User: The target is the immunity protein Imm1 from Micromonosporaceae, possibly one domain of it, with this sequence: MVGDGVREIHGLPDDMYGHVVETDGAVVQFMLGGGQEPETVDNVDAHIYLDDGAHRYATFFTLDAVREILNKDARTGETGGGRYFWCSDQVIVPEPGVAAMVAAVDEMIRSGDIEVMCSRIEAPEEDGTA
The binder is a nanobody, and this is its starting sequence: QVQLQESGGGLVQAGGSLRLSCAAAGRTFSIKLVGWFRQAPGKEREFVGTMNRQSRNLYYADSVKGRFIISRDNAKNTVYLQMNSLKPEDTAVYYCAATNDWILMEPYKLYWGQGTQVTVSS

Predicted starting complex, target first:
Amino acid sequence: MVGDGVREIHGLPDDMYGHVVETDGAVVQFMLGGGQEPETVDNVDAHIYLDDGAHRYATFFTLDAVREILNKDARTGETGGGRYFWCSDQVIVPEPGVAAMVAAVDEMIRSGDIEVMCSRIEAPEEDGTA
Amino acid sequence: QVQLQESGGGLVQAGGSLRLSCAAAGRTFSIKLVGWFRQAPGKEREFVGTMNRQSRNLYYADSVKGRFIISRDNAKNTVYLQMNSLKPEDTAVYYCAATNDWILMEPYKLYWGQGTQVTVSS
């Protein structure tokens, strides 16, 4: 039960919301929105809770999802009419669905890339924080 | 510092709709998540939904999924909560919240609005 140990290290609640996938090295919490299904989602935020206690954040896209954002901005005027796309913790995957995203997480863990590619979320400071 | 101001609350019959607004002012450039919470009388404040400002991704509590829609108007620096098919159990004070972190939850720092009352009559 790799996921149980990770939950205790990170203090995760038993009823953790979102779509949660446990891997050998992490628990990944996908923040699926309305109308999104795990099998077809192509733009989704994820929290990655690693076995070593680290907490990382990633935003997964397909190339089609990025193109769709640019096309919509061109119509609405956002980003100067689609002049750019930017997302600080983006991870682009070749196929929609959480299965491809989990596979990317597994590879980032195996390679060590996760330590430089996905923002680390620090525990908030308990004392003296205003 | 970020200031948030909700508006659009009121009295509505069950089955009706309301749209709440959350206008943001101040140092808003580093806000990553904006979301909505609500608190019914005698209950703890509960999560309603959130929007990632960069990815545009939306996430909703199960109790409102399919009925509530978060949207934005960047020209007005405003986020909306469209509430459809309202039920008496949706009666609450609704709060807008924002954070510079990727977690819209205590003990991470949150900026809060004053709240706006929504009352759904049966």
Where does the nanobody sit on the target?

Advisor: Residues are numbered sequentially along each chain, not by an antibody scheme. In the predicted complex, the nanobody's CDR2 and CDR3 do most of the work. In CDR2, Asn52, Ser55 and Asn57 hydrogen-bond around the target's Asn43, Asp45 and Tyr57. Gln54 reaches the target's Trp86–Ser88 loop, Arg56 forms salt bridges with the target's Asp73 and Glu78, and Tyr59 lies against the target's Tyr17, Met31 and Leu32. The framework residues Arg72 and Asn74 also reach the target's Glu78. In CDR3, Trp102, Ile103, Pro107 and Tyr108 cover a target surface that includes His47, Tyr57, Ile121 and Pro124, and Trp102 also hydrogen-bonds to the target's Asp89.

User: How are effects judged?

Advisor: Every effect described here rests on how a structure prediction model scores the interface, so structures and outcomes alike are computed, not measured. Whether any of these designs really binds is unknown.

User: Take p.Arg56Lys + p.Leu58Tyr + p.Ile103Phe. Arg56 has its two salt bridges, Leu58 only grazes the target's Gly33, and Ile103 rests on the target's His47 and Ile121. Is predicted binding to the target diminished in this variant?

Advisor: Yes, greatly diminished. The model no longer places the binder with confidence, so no new contacts can be read. With three mutations together, the loss can't be assigned to any one of them. The parent sequence stays as it was.

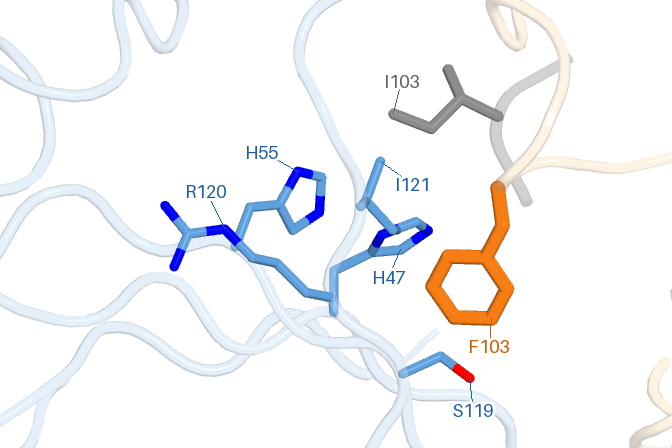
Close-up of p.Ile103Phe laid onto the earlier design's pose, with the old side chain gray, the new one orange, and the target's His47, His55, Ser119, Arg120 and Ile121 blue. Throughout, dashed lines are the polar contacts of just the one model drawn; the text follows the consensus of the predictions, so the two can differ.

User: Next, p.Gln54Leu alone. Gln54 lies against the target's Trp86 and Cys87 and hydrogen-bonds to Ser88, both its backbone and its side chain. Is this variant predicted to strengthen or weaken binding to the target?

Advisor: Predicted to weaken it, by a large margin. No reliable placement remains. Leu is similar in size to Gln but can't hydrogen-bond through its side chain, so the lost polar contacts with the target's Ser88 are the likely reason. The parent sequence is kept.

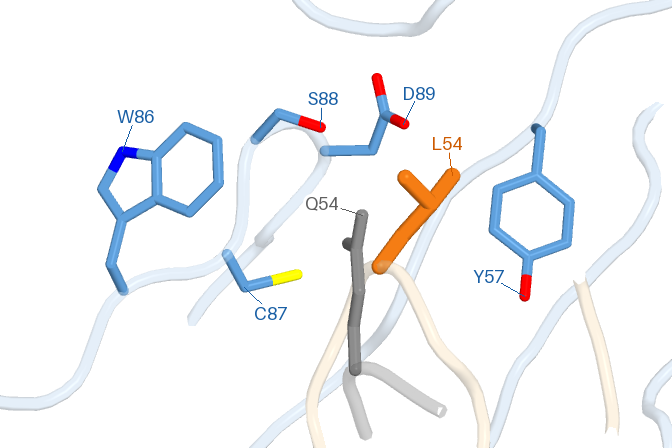
Close-up of p.Gln54Leu near the target's Tyr57, Trp86, Cys87, Ser88 and Asp89.

User: Weaker or stronger, by prediction: the binder with p.Tyr59Ser? Tyr59 covers the target's Tyr17, Met31 and Leu32.

Advisor: Much weaker. The model loses its confident placement here too. Ser is small and has no ring, so it probably can't cover that largely hydrophobic patch. The parent sequence doesn't change.

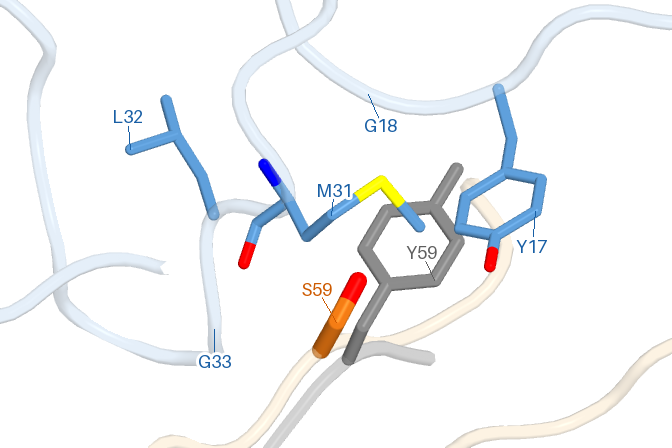
Close-up of p.Tyr59Ser near the target's Tyr17, Gly18, Met31, Leu32 and Gly33.

User: Now p.Arg56Lys by itself, where Arg56 bridges the target's Asp73 and Glu78. Is predicted binding to the target diminished in this variant?

Advisor: Yes, again by a large margin, and the pose is uncertain. So this mutation alone is enough to bring a large predicted loss, though the earlier triple design may have had other problems as well. Lys keeps the positive charge, which suggests that charge by itself isn't enough. Arg's broader head group, with more hydrogen-bonding positions, may suit the two acids better. Arg56 stays in the parent sequence.

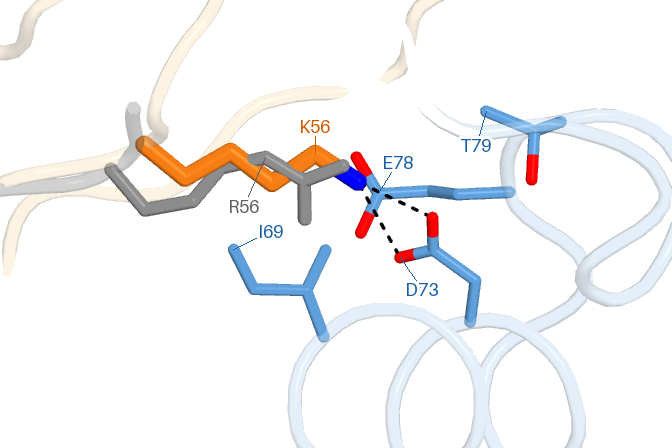
Close-up of p.Arg56Lys near the target's Ile69, Asp73, Glu78 and Thr79.

User: What about p.Leu33Trp + p.Leu58Asn + p.Tyr59Val? Leu33 has no steady contact with the target, Leu58 grazes Gly33, and Tyr59 covers Tyr17, Met31 and Leu32. Is the variant predicted to strengthen or weaken binding to the target?

Advisor: Predicted to weaken it, though less drastically than the designs so far. The binder shifts on the target. Trp33 now lies against the target's Asp45 and Tyr57, and the binder's Lys32 gains a salt bridge with the target's Asp89. In exchange, Val59 no longer reaches Leu32, Trp102 leaves Ile121, and Pro107 leaves Pro124. The new contacts apparently don't make up for those losses, but the mutations can't be separated. The parent sequence stands.

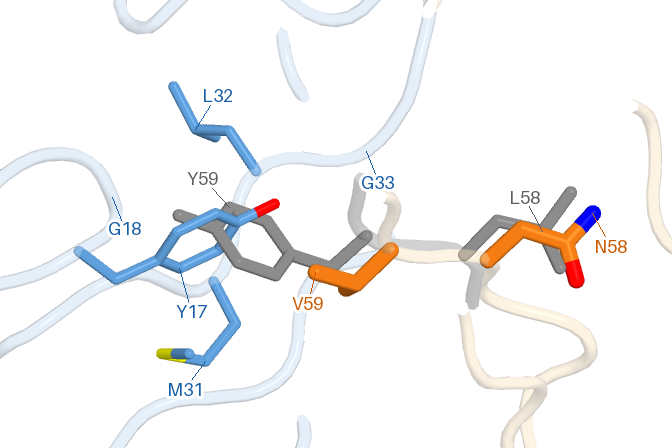
Close-up of p.Tyr59Val and p.Leu58Asn near the target's Tyr17, Gly18, Met31, Leu32 and Gly33.

User: Weaker or stronger, by prediction: the binder with p.Ser55Gly + p.Leu58Ser + p.Tyr59Ile? Ser55 hydrogen-bonds to the target's Asn43 through its backbone and to Asp45, and it touches Phe61. Leu58 and Tyr59 have the contacts already described.

Advisor: Much weaker, with no dependable pose to inspect. Gly removes the Ser hydroxyl and Ile removes the Tyr ring, so polar and aromatic contacts may both suffer. Their shares can't be told apart. The parent sequence is unchanged.

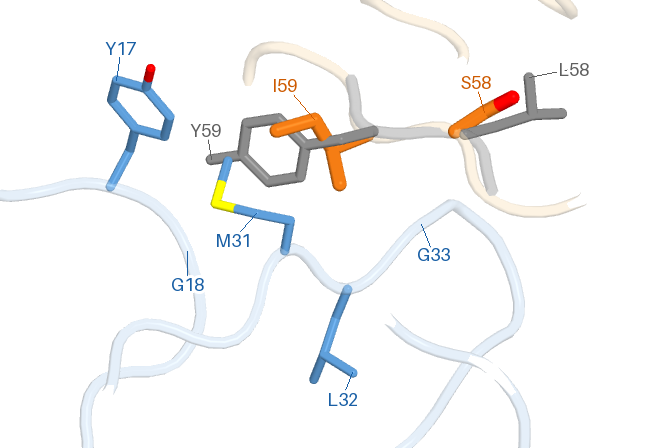
Close-up of p.Tyr59Ile and p.Leu58Ser laid onto the earlier design's pose, near the target's Tyr17, Gly18, Met31, Leu32 and Gly33.

User: And p.Leu33Pro + p.Ser55Thr + p.Leu58Met? Leu33 is still without a steady target contact, Ser55 bonds to Asn43 and Asp45, and Leu58 grazes Gly33. Is predicted binding to the target diminished in this variant?

Advisor: Yes, greatly, and the binder's position is again unclear. Thr keeps a hydroxyl, so loss of that group can't be the explanation here. Pro restricts the backbone and may disturb CDR1, but nothing isolates its effect. None of the three mutations is carried forward.

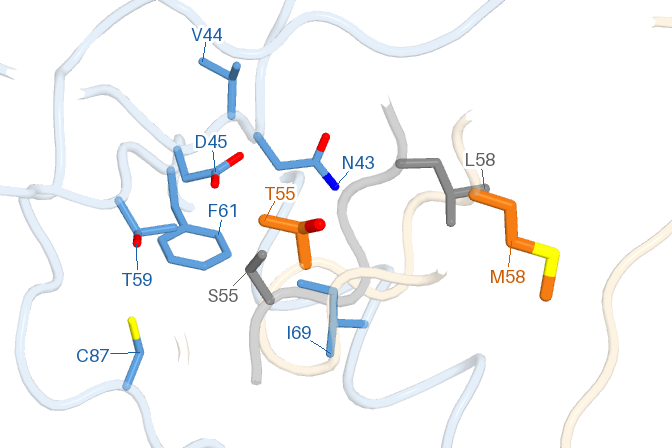
Close-up of p.Ser55Thr and p.Leu58Met near the target's Asn43, Val44, Asp45, Thr59, Phe61, Ile69 and Cys87.

User: Consider p.Ser55Met + p.Tyr59Leu + p.Pro107Trp. Ser55 and Tyr59 have the contacts above, and Pro107 rests on the target's Pro124. Is this variant predicted to strengthen or weaken binding to the target?

Advisor: Predicted to weaken it greatly, and the model can't settle on a placement. Met has no hydroxyl to offer the target's Asp45, and Leu has no aromatic ring for the Tyr17 patch. Either change could contribute, as could the much bulkier Trp107. The parent sequence remains.

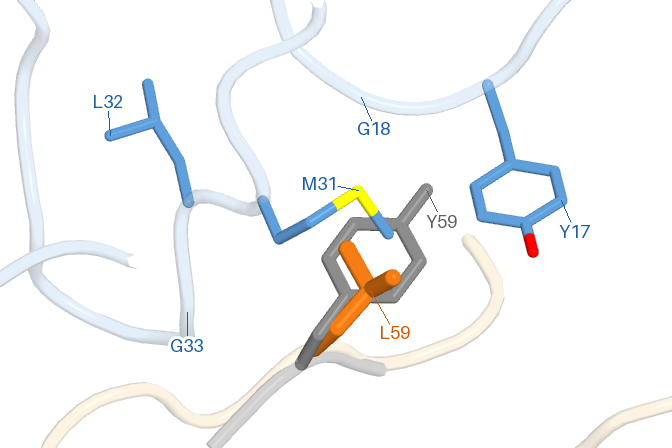
Close-up of p.Tyr59Leu laid onto the earlier design's pose, near the target's Tyr17, Gly18, Met31, Leu32 and Gly33.

User: Weaker or stronger, by prediction: the binder with p.Arg56Ile + p.Asn57Trp + p.Tyr108Asp? Arg56 holds Asp73 and Glu78, Asn57 hydrogen-bonds to Asn43 and Asp45, and Tyr108 lies on Ile121 and Pro124 while bonding to the backbone of Glu122, all on the target.

Advisor: Much weaker, and no trustworthy contacts emerge. Ile carries no charge to set against the target's two acids, which fits the loss predicted for p.Arg56Lys. Trp57 and Asp108 may also contribute. The parent sequence is still the starting one.

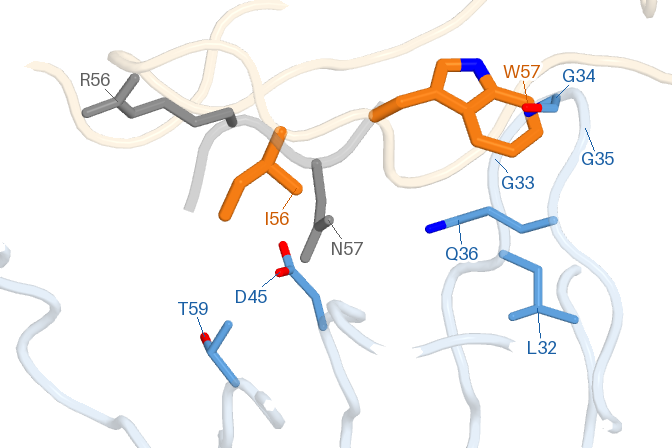
Close-up of p.Asn57Trp and p.Arg56Ile laid onto the earlier design's pose, near the target's Leu32, Gly33, Gly34, Gly35, Gln36, Asp45 and Thr59.

User: Now p.Phe29Ser + p.Leu33Ile + p.Leu104Phe, at three positions with no steady target contact. Is predicted binding to the target diminished in this variant?

Advisor: No; it is predicted to be enhanced. The new residues don't touch the target steadily either. Elsewhere, Ser55 gains contact with the target's Thr59, while Pro107 leaves Pro124. These small changes don't explain the gain, and the three mutations can't be ranked. All three are carried into the new parent sequence.

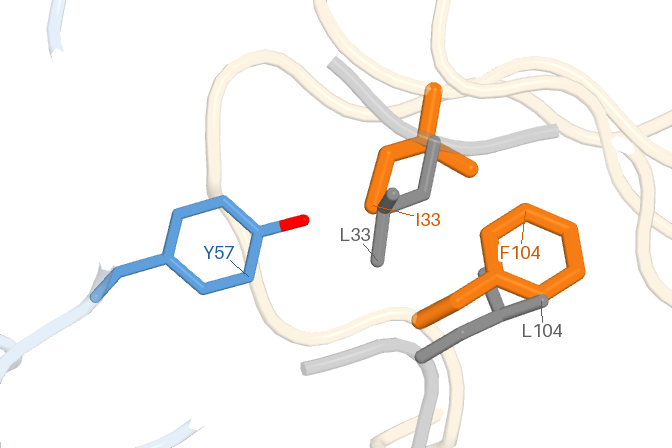
Close-up of p.Leu104Phe and p.Leu33Ile near the target's Tyr57.

User: On that parent, p.Gln54Asn. Gln54 still lies against Trp86 and Cys87 and bonds to Ser88. Is this variant predicted to strengthen or weaken binding to the target?

Advisor: Predicted to weaken it greatly, even though a pose can be read this time. Asn54 hydrogen-bonds to the target's Ser88 and Asp89 but loses the contact with Trp86 and Cys87. The binder shifts, Tyr59 gives up its contacts with the target's Asp45, and Trp102 loses its hydrogen bond to Asp89. Asn carries the same amide as Gln on a shorter side chain, so reach probably matters here. The parent sequence keeps Gln54.

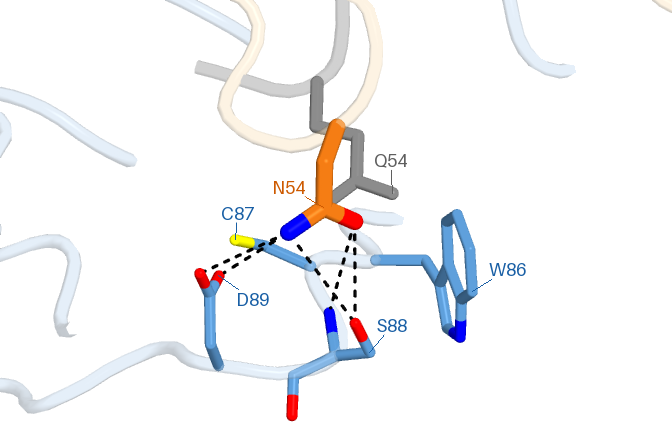
Close-up of p.Gln54Asn near the target's Trp86, Cys87, Ser88 and Asp89.

User: Weaker or stronger, by prediction: the binder with p.Ser55Ala? Ser55 bonds to Asn43 through its backbone and to Asp45, and touches Thr59 and Phe61.

Advisor: Much weaker, with the placement no longer confident. This mutation stands alone, and Ala differs from Ser only by the missing hydroxyl, so the lost hydrogen bond to the target's Asp45 is the likely reason. The parent sequence is retained.

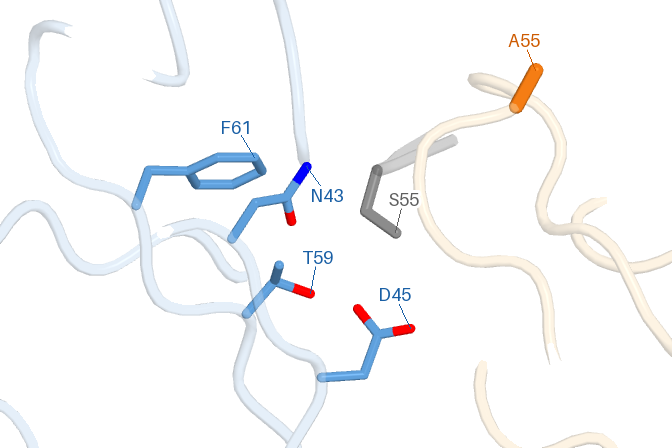
Close-up of p.Ser55Ala laid onto the earlier design's pose, near the target's Asn43, Asp45, Thr59 and Phe61.

User: Then p.Leu58Ile + p.Ile103Pro + p.Glu106Asp. Leu58 grazes the target's Gly33, Ile103 rests on Ile121, and Glu106 brushes Pro124. Is predicted binding to the target diminished in this variant?

Advisor: Yes, diminished, though not among the largest losses. The pose shifts. Pro103 moves to the target's His47, Asp106 settles against Pro124, and Ile58 has no steady contact. Lys32 now pairs with the target's Asp89 and bonds to Ser88, and Asn74 touches Glu78, but Trp102 loses its hydrogen bond to Asp89. That loss may matter, though no single mutation can be blamed. The parent sequence holds.

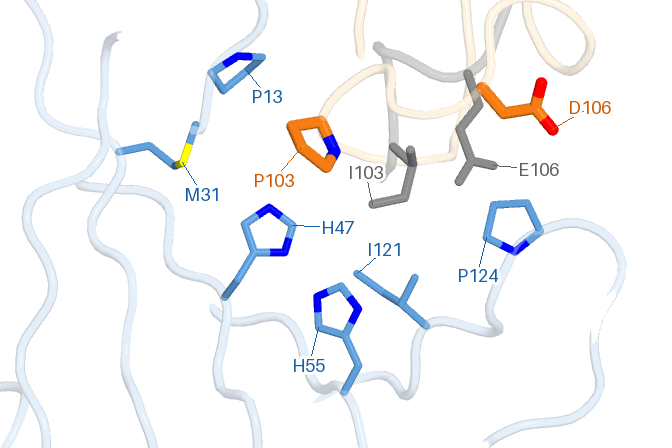
Close-up of p.Ile103Pro and p.Glu106Asp near the target's Pro13, Met31, His47, His55, Ile121 and Pro124.

User: What about p.Pro107Ser, now that Pro107 has no steady target contact? Is this variant predicted to strengthen or weaken binding to the target?

Advisor: Predicted to strengthen it. Ser107 does no more than brush the target's Pro124, so the contacts don't really explain the gain. As a single mutation, though, it can be credited with the improvement. It joins the parent sequence.

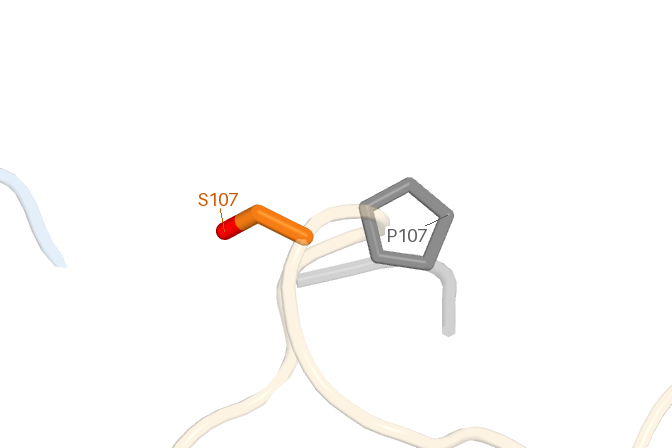
Close-up of p.Pro107Ser, with the earlier binder laid onto the new pose and no target residue close enough to be drawn.

User: Weaker or stronger, by prediction: the binder with p.Ile33Met + p.Trp102Tyr + p.Met105Ser? Ile33 has no steady contact, Trp102 covers Tyr57 and Ile121 and bonds to Asp89, and Met105 skims the target's Glu8 to Gly11.

Advisor: Stronger. Tyr102 keeps the contacts with the target's Tyr57 and Ile121 and the hydrogen bond to Asp89, and it also lies against Asp89. Met33 and Ser105 have no steady contact. Gln54 gains contact with the target's Ser88, while Tyr59 loses a backbone hydrogen bond to Met31 and its contact with Gly33. Tyr suits this spot plausibly because it combines a ring with a hydroxyl, but the gain belongs to the set. All three mutations enter the parent sequence.

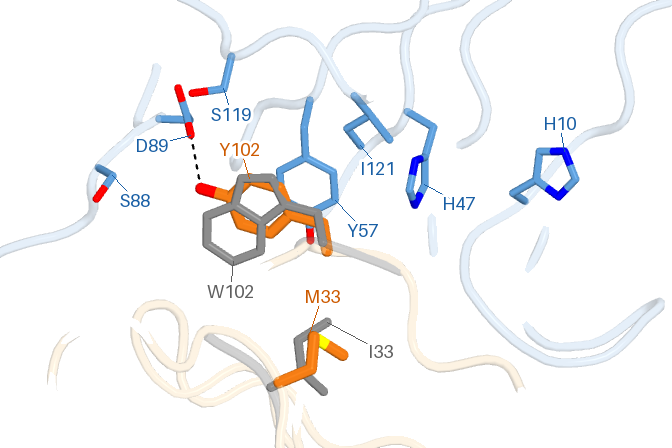
Close-up of p.Trp102Tyr and p.Ile33Met near the target's His10, His47, Tyr57, Ser88, Asp89, Ser119 and Ile121.

User: Next, p.Gln54His. Gln54 now touches Cys87 and Ser88 and keeps both hydrogen bonds to Ser88. Is predicted binding to the target diminished in this variant?

Advisor: Yes, diminished. Yet His54 keeps both hydrogen bonds to the target's Ser88 and rests on Trp86 and Cys87, and Arg72 gains contact with Glu78. The listed contacts don't account for the loss. Gln54 remains in the parent sequence.

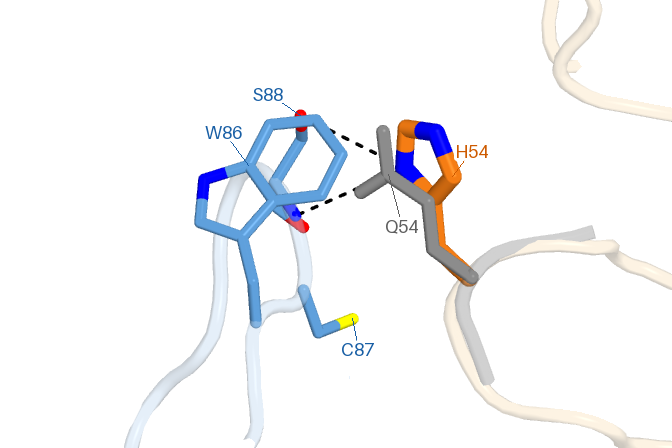
Close-up of p.Gln54His near the target's Trp86, Cys87 and Ser88.

User: And p.Tyr102Phe + p.Ile103Leu + p.Tyr108Gln? Tyr102 has the contacts just described, Ile103 rests on the target's His10 and Ile121, and Tyr108 on Ala123 and Pro124. Is this variant predicted to strengthen or weaken binding to the target?

Advisor: Predicted to weaken it greatly. Phe102 still covers the target's Tyr57 and Ile121 but loses Asp89. Leu103 only skims Gly11, and Gln108 swaps its contacts for a hydrogen bond to the backbone of Glu122. Tyr59 gains contact with Asp45, while Gln54 leaves Ser88. Phe lacks the Tyr hydroxyl, which explains the missing hydrogen bond to Asp89, but the overall loss is shared among three mutations. The parent sequence is unchanged.

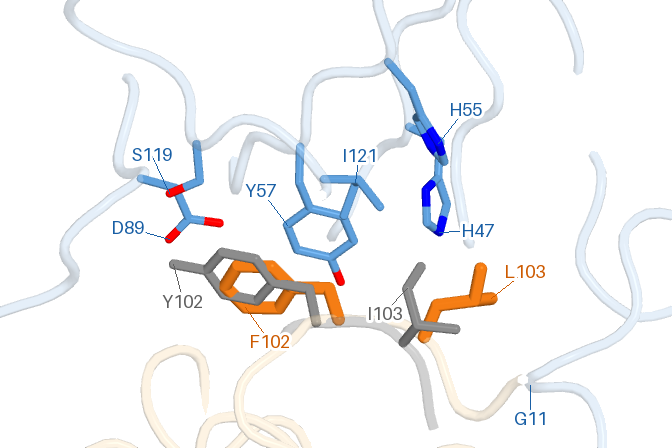
Close-up of p.Tyr102Phe and p.Ile103Leu near the target's Gly11, His47, His55, Tyr57, Asp89, Ser119 and Ile121.

User: Which design ends up best overall?

Advisor: The last parent sequence, which is predicted to bind far better than the starting one. Relative to the start, it carries p.Phe29Ser + p.Leu33Met + p.Trp102Tyr + p.Leu104Phe + p.Met105Ser + p.Pro107Ser. Its full sequence is: QVQLQESGGGLVQAGGSLRLSCAAAGRTSSIKMVGWFRQAPGKEREFVGTMNRQSRNLYYADSVKGRFIISRDNAKNTVYLQMNSLKPEDTAVYYCAATNDYIFSESYKLYWGQGTQVTVSS

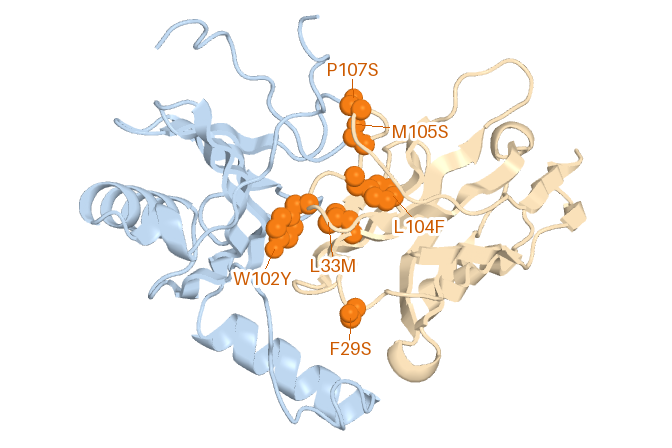
The whole final complex, with the target pale blue, the binder pale orange, and the side chains that differ from the start shown as orange spheres.

User: So what does this target want from a binder?

Advisor: The predictions favor a polar, precisely fitted CDR2. Position 56 favors Arg facing the target's Asp73, since even Lys brings a large predicted loss. Position 54 favors Gln at the Trp86–Ser88 loop: Leu, Asn and His all score worse, His less severely. Position 55 favors Ser, whose hydroxyl meets Asp45; Ala alone is costly, while Gly, Thr and Met appear only in weakened combinations. Position 59 favors Tyr over the Tyr17 and Met31 patch. Ser alone is costly there, and Val, Ile and Leu fare poorly in combinations.

In CDR3, an aromatic residue with a hydrogen-bonding group suits position 102, between the target's Tyr57, Ile121 and Asp89. Tyr arrives there in an improved set, and Phe in a weakened one. Ile103 and Tyr108 look worth keeping, though their replacements were only tried in company. Ser at 107 is favored over Pro on its own evidence, for reasons the contacts don't show. The gains that came with changes at 29, 33, 104 and 105 can't be divided among them.

Asn52, Arg72 and Asn74 also contact the target's polar and acidic residues, but they were never varied, so their importance is untested. What the predictions advise against is trading CDR2's polar groups for greasy ones, shortening Gln54, or removing the ring at 59. A plausible new contact is no guarantee either: several weakened designs gained some.